# Fitting a nanobody to a tail assembly chaperone

The surface covered by the binder combined nonpolar and charged side chains on the target's helices with an adjoining stretch of loop near the C-terminus. The target was a tail assembly chaperone from Pseudonocardiaceae, and the binder was a nanobody of 121 residues.

Target sequence: MARLDKSALLKRQRADKTAEVDLGEGTVTVRGLTRGEVTQARAAARGGGREVQIHAVENHFIAAGMVDPVMTAAEVAEWLENAPAGDGVAVMEAIQELSGMAEGAQKSGVPRT

Starting nanobody: QVQLVESGGGLVQPGGSLRLSCAASGIISPFYTMGWYRQAPGKQRELVARSTSGGRTKYADSVKGRFTISRDNDKSTVYLQMNSLKPEDTAVYYCNIRYDLLADDDEGDSWGQGTQVTVSS

All structures and effects on binding described here were computed, not measured. Residues are numbered sequentially along each chain, without an antibody numbering scheme. Each candidate was made from the working design, the best so far, and compared with it. Substitutions always refer to the nanobody.

## Candidate 1: Y99S

Y99, in CDR3, rested against target I54. With Y99S, the nanobody was predicted to be a much weaker binder, and the substitution was dropped.

No reliable pose emerged, so the serine's contacts were unknown. The tyrosine ring may have been needed to cover the isoleucine or to support the loop.

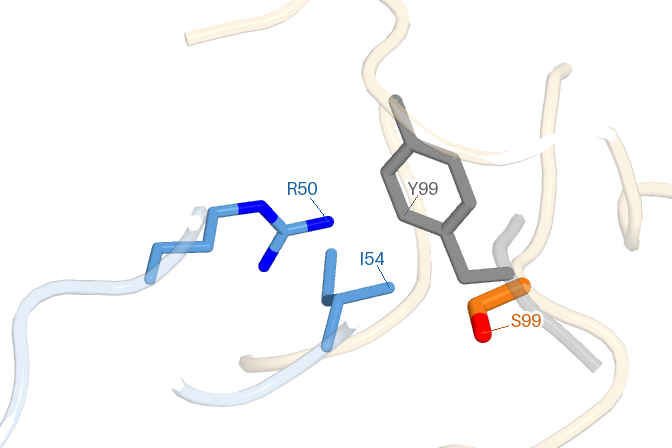
Y99S is shown near target R50 and I54, with the old side chain gray, the new one orange and target residues blue. The close-ups each come from a single predicted structure, whose polar contacts are dashed; the text goes by what most predictions agree on, which may be fewer bonds.

## Candidate 2: R56Q

R56, in CDR2, lay along target E93 and formed a salt bridge with target E97. The R56Q variant was predicted to bind worse and was set aside.

Glutamine made a hydrogen bond to target E93 but lost the salt bridge. A neutral amide was probably a poorer partner for this acidic patch.

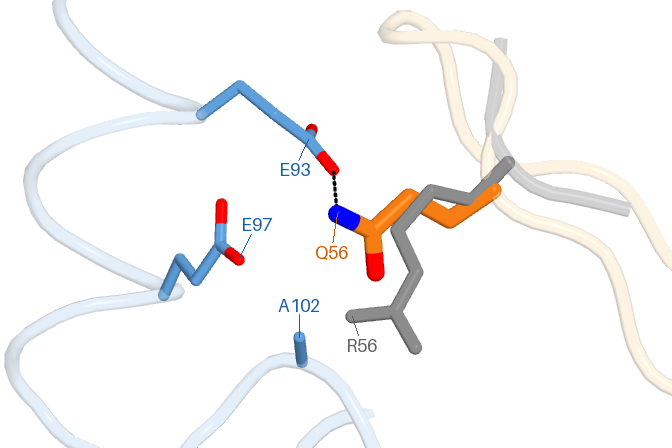
R56Q is shown with target E93, E97 and A102.

## Candidate 3: I28E

I28, in CDR1, touched target E51 and I54, and its backbone formed a hydrogen bond with target H55. For the I28E variant, predicted affinity rose, and it became the working design.

Glutamate kept only the backbone bond. The contacts in this model did not explain the gain.

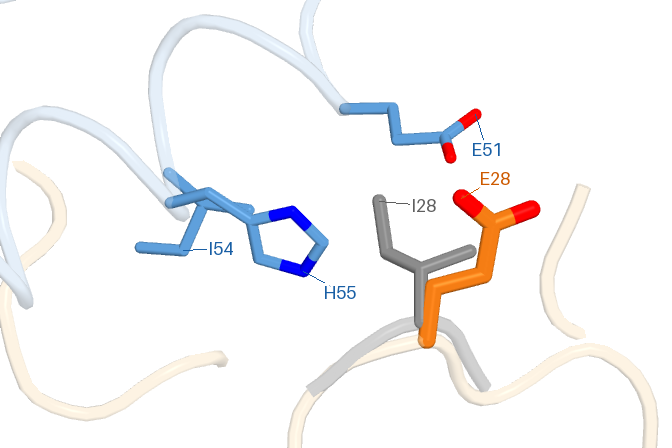
I28E is shown with target E51, I54 and H55.

## Candidate 4: P30R

P30, in CDR1, only grazed target V89. P30R gave a far weaker binder in the prediction and was discarded.

Arginine met target V89 and formed a salt bridge with target E93, but the nanobody sat in a different pose. Proline restricts the backbone, and its removal may have disturbed the loop more than a new ion pair could repay.

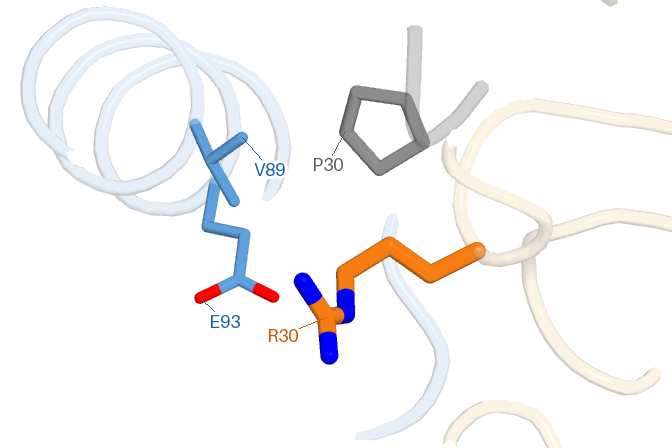
P30R is shown with target V89 and E93, the old binder laid onto the new pose.

## Candidate 5: G54S

The backbone of G54, in CDR2, made a hydrogen bond to target E93. The G54S variant was expected to bind much worse, so glycine stayed.

Serine lacked that bond and merely brushed target E103. The pose shifted, and nanobody R50 lost its hydrogen bond to the backbone of target E103. The turn probably relied on glycine's small size or conformational freedom to make its contacts.

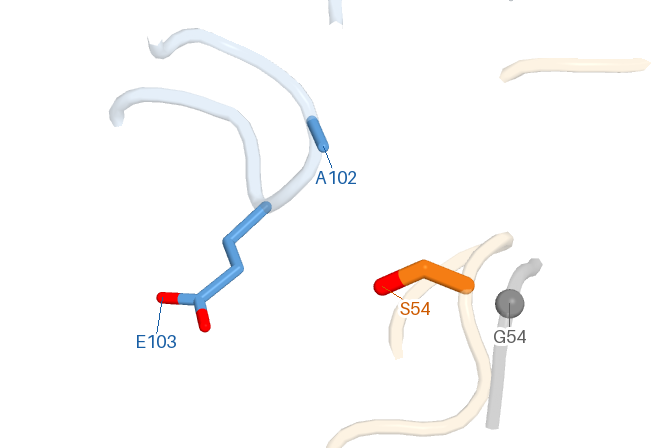
G54S is shown with target A102 and E103, the old binder laid onto the new pose.

## Candidate 6: N96K

N96, at the base of CDR3, had no consistent contact with the target. With N96K, computed affinity fell sharply, and the substitution was not kept.

Lysine found no steady partner either, yet the pose shifted. Direct contacts offered no explanation, although an effect on the loop's conformation was possible.

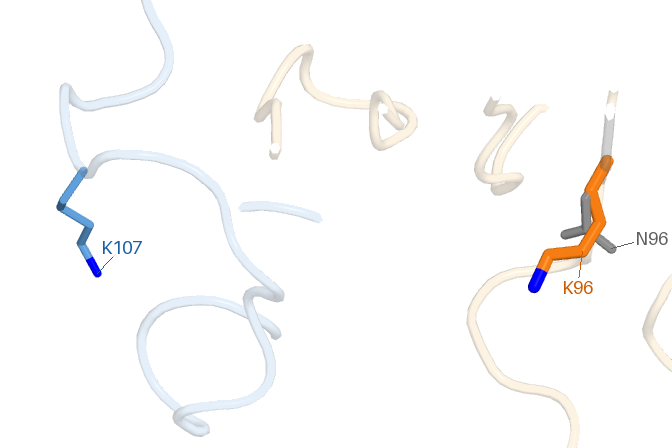
N96K is shown near target K107.

## Candidate 7: T52L+G54A+R56K

In CDR2, the nanobody's T52 and the backbone of G54 both formed hydrogen bonds with target E93. In this model R56 made a salt bridge to the same glutamate and touched target A102. T52L+G54A+R56K was predicted to be a far weaker binder and was rejected.

Leucine and alanine touched target E93 without hydrogen bonding, while lysine paired with target E97. The pose shifted, and nanobody R50 lost its salt bridge to target E103. Dismantling the polar network around target E93 was a likely cause, though no single substitution could be blamed.

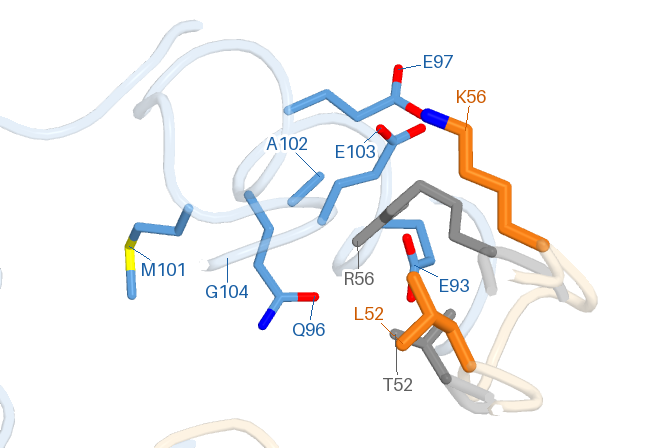
R56K and T52L are shown with target E93, E97, A102, E103 and neighboring residues.

## Candidate 8: G108Y

G108, in CDR3, made no lasting contact with the target. The G108Y variant was predicted to bind better and became the working design.

Tyrosine lay against target R50 and I54 and formed a hydrogen bond with target Q53. Nanobody Q1 and E28 also gained contact with target R50. The ring probably helped by covering unused surface, since an aromatic face suits both an isoleucine and the flat end of an arginine.

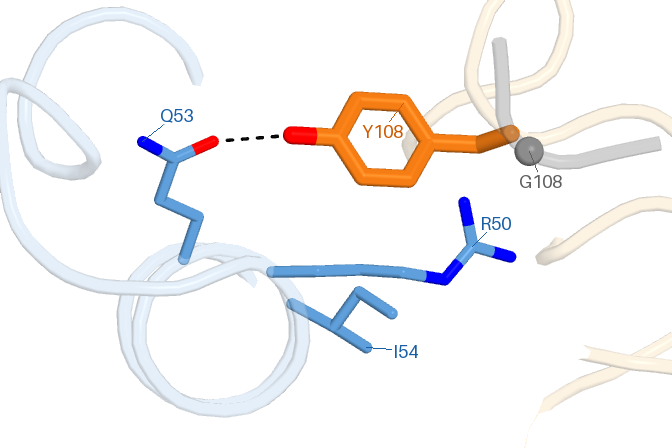
G108Y is shown with target R50, Q53 and I54.

## Candidate 9: F31Y+T33S+D106V

F31, in CDR1, nestled among target E58, L80, G88, V89 and M92. Nanobody T33 had no regular partner, and D106 just reached target P111. For F31Y+T33S+D106V, predicted affinity fell, and none of the three was kept.

Tyrosine lost contact with target L80, serine gained a hydrogen bond to target E103, and valine made no steady contact. Nanobody R50 also lost its bond to the backbone of target E103. A hydroxyl may have been unwelcome in the largely nonpolar pocket, but its effect was not isolated.

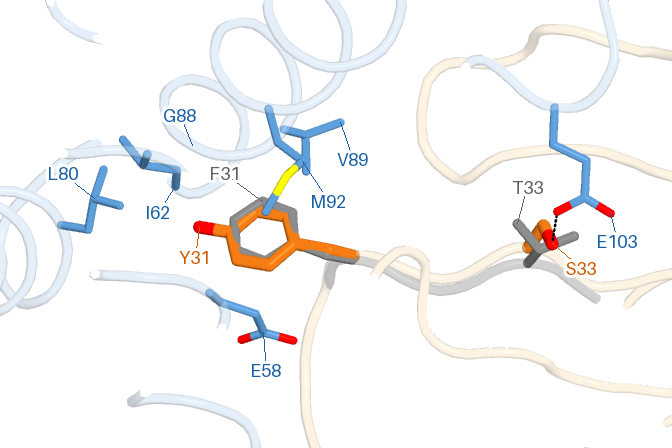
F31Y and T33S are shown with target E58, I62, L80, G88, V89, M92 and E103.

## Candidate 10: G54P

G54 still held its backbone hydrogen bond to target E93. As a variant of the working design, G54P was a weaker predicted binder and was dropped.

Proline touched target V89 and E93, but it has no backbone NH to donate. Nanobody T52 and R50 also lost their hydrogen bonds to target E93 and E103, respectively. Like serine, proline apparently disrupted the CDR2 network, though at a smaller cost.

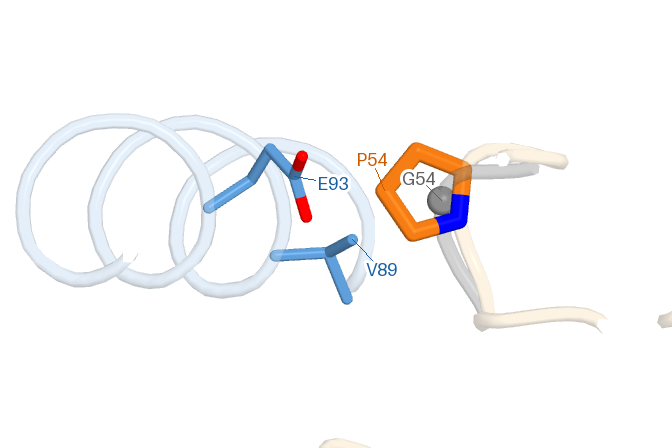
G54P is shown with target V89 and E93.

## Candidate 11: K58R+R98E+L102F

K58, in CDR2, lightly touched target E103. In CDR3, R98 skimmed target Q106, G109, V110 and P111, and L102 contacted target I54. The K58R+R98E+L102F variant was expected to bind better, and all three substitutions entered the working design.

Arginine formed a salt bridge with target E103, glutamate formed one with target K107, and phenylalanine covered target I54 and V57. Nanobody Y37 and D109 also engaged target K107, the latter through another salt bridge. Better charge matching and broader nonpolar contact were both plausible contributors, but their shares could not be separated.

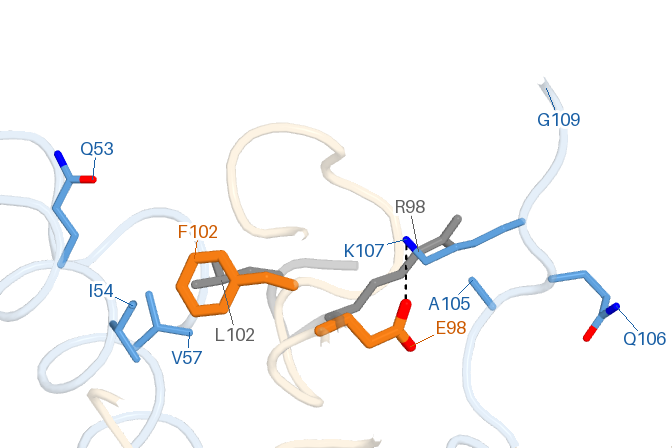
L102F and R98E are shown with target I54, V57, K107 and neighboring residues.

## Candidate 12: F31L

F31 now touched target I62 as well as E58, L80, G88, V89 and M92. With F31L, modelled affinity dropped steeply, so phenylalanine was retained.

Leucine no longer reached target I62, L80 or G88, and nanobody D100 came close to the like charge of target E93. Hydrophobicity alone seemed insufficient, as the pocket apparently called for the ring's size and shape.

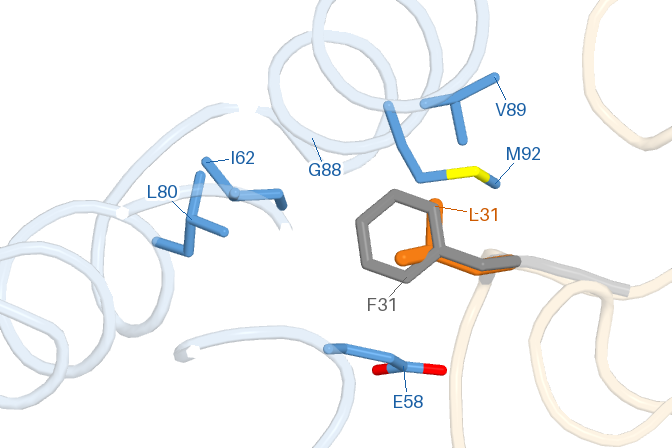
F31L is shown with target E58, I62, L80, G88, V89 and M92.

## Candidate 13: F31T

F31T replaced the same ring, seated between target E58 and the nonpolar residues around L80, with a small polar side chain. This candidate was predicted to be a much weaker binder and was discarded.

Threonine formed a hydrogen bond with target E58 and touched V89 and M92, but missed the same three residues as leucine. Nanobody D104 also lost a salt bridge to target R42. The new bond probably could not compensate for an underfilled pocket.

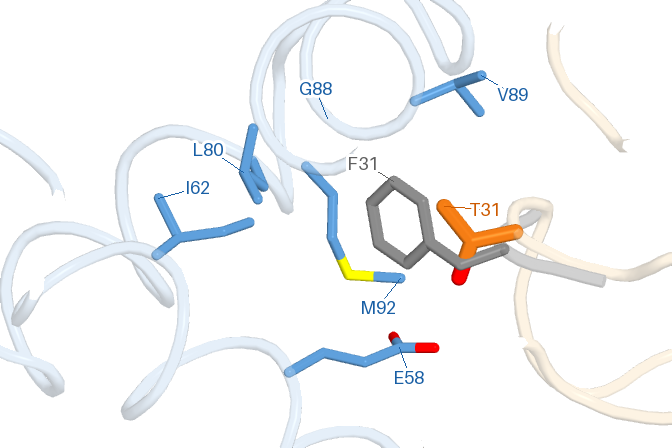
F31T is shown with target E58, I62, L80, G88, V89 and M92.

## Candidate 14: S29P+R58D+F102Y

Nanobody S29 made a hydrogen bond to target E58, R58 paired with target E103, and F102 covered target I54 and V57. The S29P+R58D+F102Y variant was predicted to bind far worse and was rejected.

The model gave no trustworthy pose from which to read contacts. Proline removed a hydroxyl, aspartate put negative charge where a target glutamate had been the partner, and tyrosine added polarity at a nonpolar patch. Any of these could have contributed.

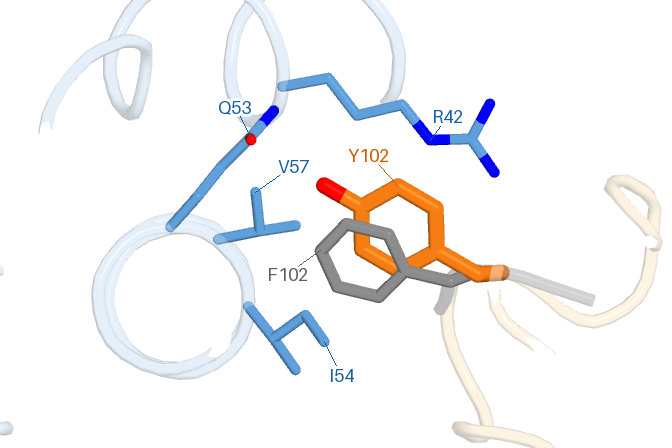
F102Y is shown with target R42, Q53, I54 and V57.

## Candidate 15: F102W

F102 lay across target I54 and V57. For the F102W variant, computed affinity fell, and the working design stood.

Tryptophan kept both contacts and extended to target R42 and Q53, so lost contacts did not account for the decline. The larger ring may have fitted less comfortably between these polar neighbors.

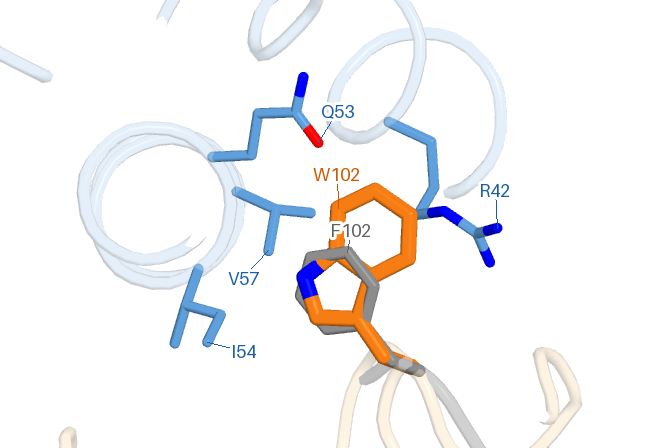
F102W is shown with target R42, Q53, I54 and V57.

## Candidate 16: E28M

By now nanobody E28 touched target R50, E51 and I54, with a salt bridge to that arginine and a backbone bond to target H55. E28M was predicted to be about as effective a binder and was not adopted.

Methionine preserved all of these interactions except the salt bridge, and nanobody R56 gained contact with target A102. Negative charge therefore appeared dispensable here, with either long, flexible side chain serving.

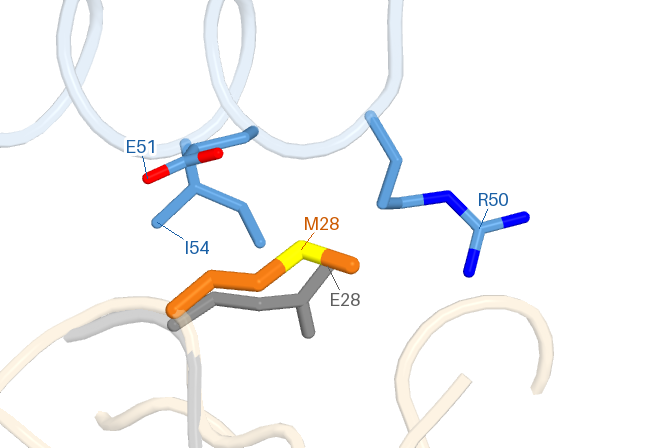
E28M is shown with target R50, E51 and I54.

## Candidate 17: R58K+D106E+Y108F

Nanobody R58 formed a salt bridge with target E103, D106 had no stable contact, and Y108 leaned on target R50 and I54. The R58K+D106E+Y108F variant was expected to bind about as well, leaving the working design unchanged.

Lysine lost the salt bridge, glutamate gained one with target R112, and phenylalanine kept the tyrosine's contacts. The ring seemed to matter more than its hydroxyl, although gains and losses among the three substitutions may have cancelled.

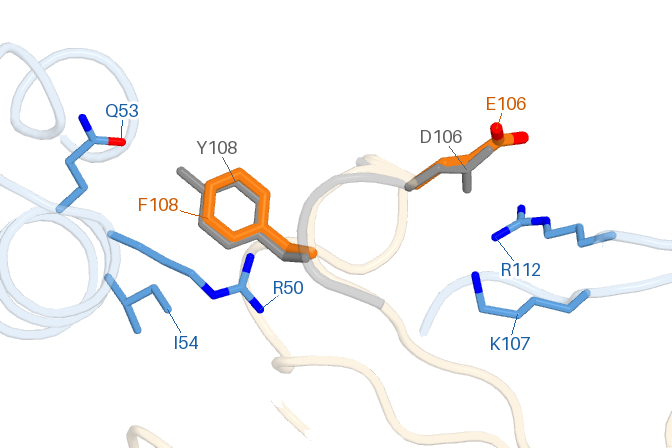
Y108F and D106E are shown with target R50, Q53, I54, K107 and R112.

## The final design

The best design overall was candidate 11, which carried I28E+K58R+R98E+L102F+G108Y. It was predicted to bind far better than the starting nanobody, with a confidently modelled interface.

Final nanobody: QVQLVESGGGLVQPGGSLRLSCAASGIESPFYTMGWYRQAPGKQRELVARSTSGGRTRYADSVKGRFTISRDNDKSTVYLQMNSLKPEDTAVYYCNIEYDLFADDDEYDSWGQGTQVTVSS

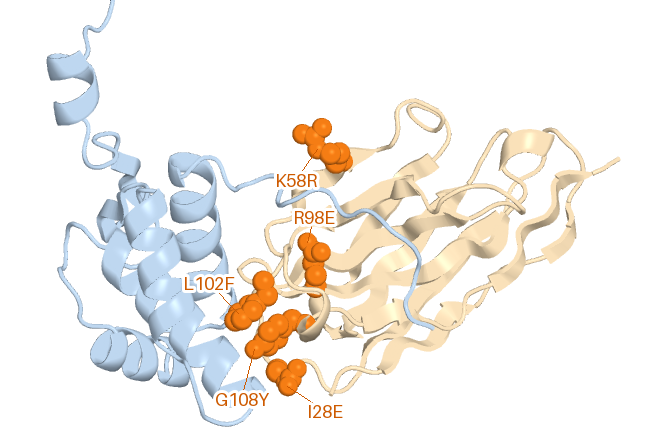
The whole final complex is shown with the target pale blue, the binder pale orange and side chains that differ from the start as orange spheres.

## What the target wanted from a binder

The predictions favored well-fitted aromatic side chains on the helices. Nanobody F31 filled the pocket lined by target I62, L80, G88, V89 and M92. Nanobody Y99, F102 and Y108 gathered around target I54, while L101, never varied, covered target V57, F61 and M92. Position 108 appeared to accept either tyrosine or phenylalanine, and position 28 either glutamate or methionine.

Around these contacts, the models favored complementary charges. Nanobody R56 faced target E93 and E97, R58 paired with target E103, and E98 and D109 met target K107. The benefit of R58 and E98 was seen only together with F102.

The predictions argued against shrinking the nanobody's F31 or Y99, enlarging F102 to tryptophan, or neutralizing R56. They also favored leaving P30, G54 and N96 in place, probably to preserve loop shape. A new contact did not reliably improve predicted binding, particularly when it came with a changed pose or broken hydrogen bonds nearby.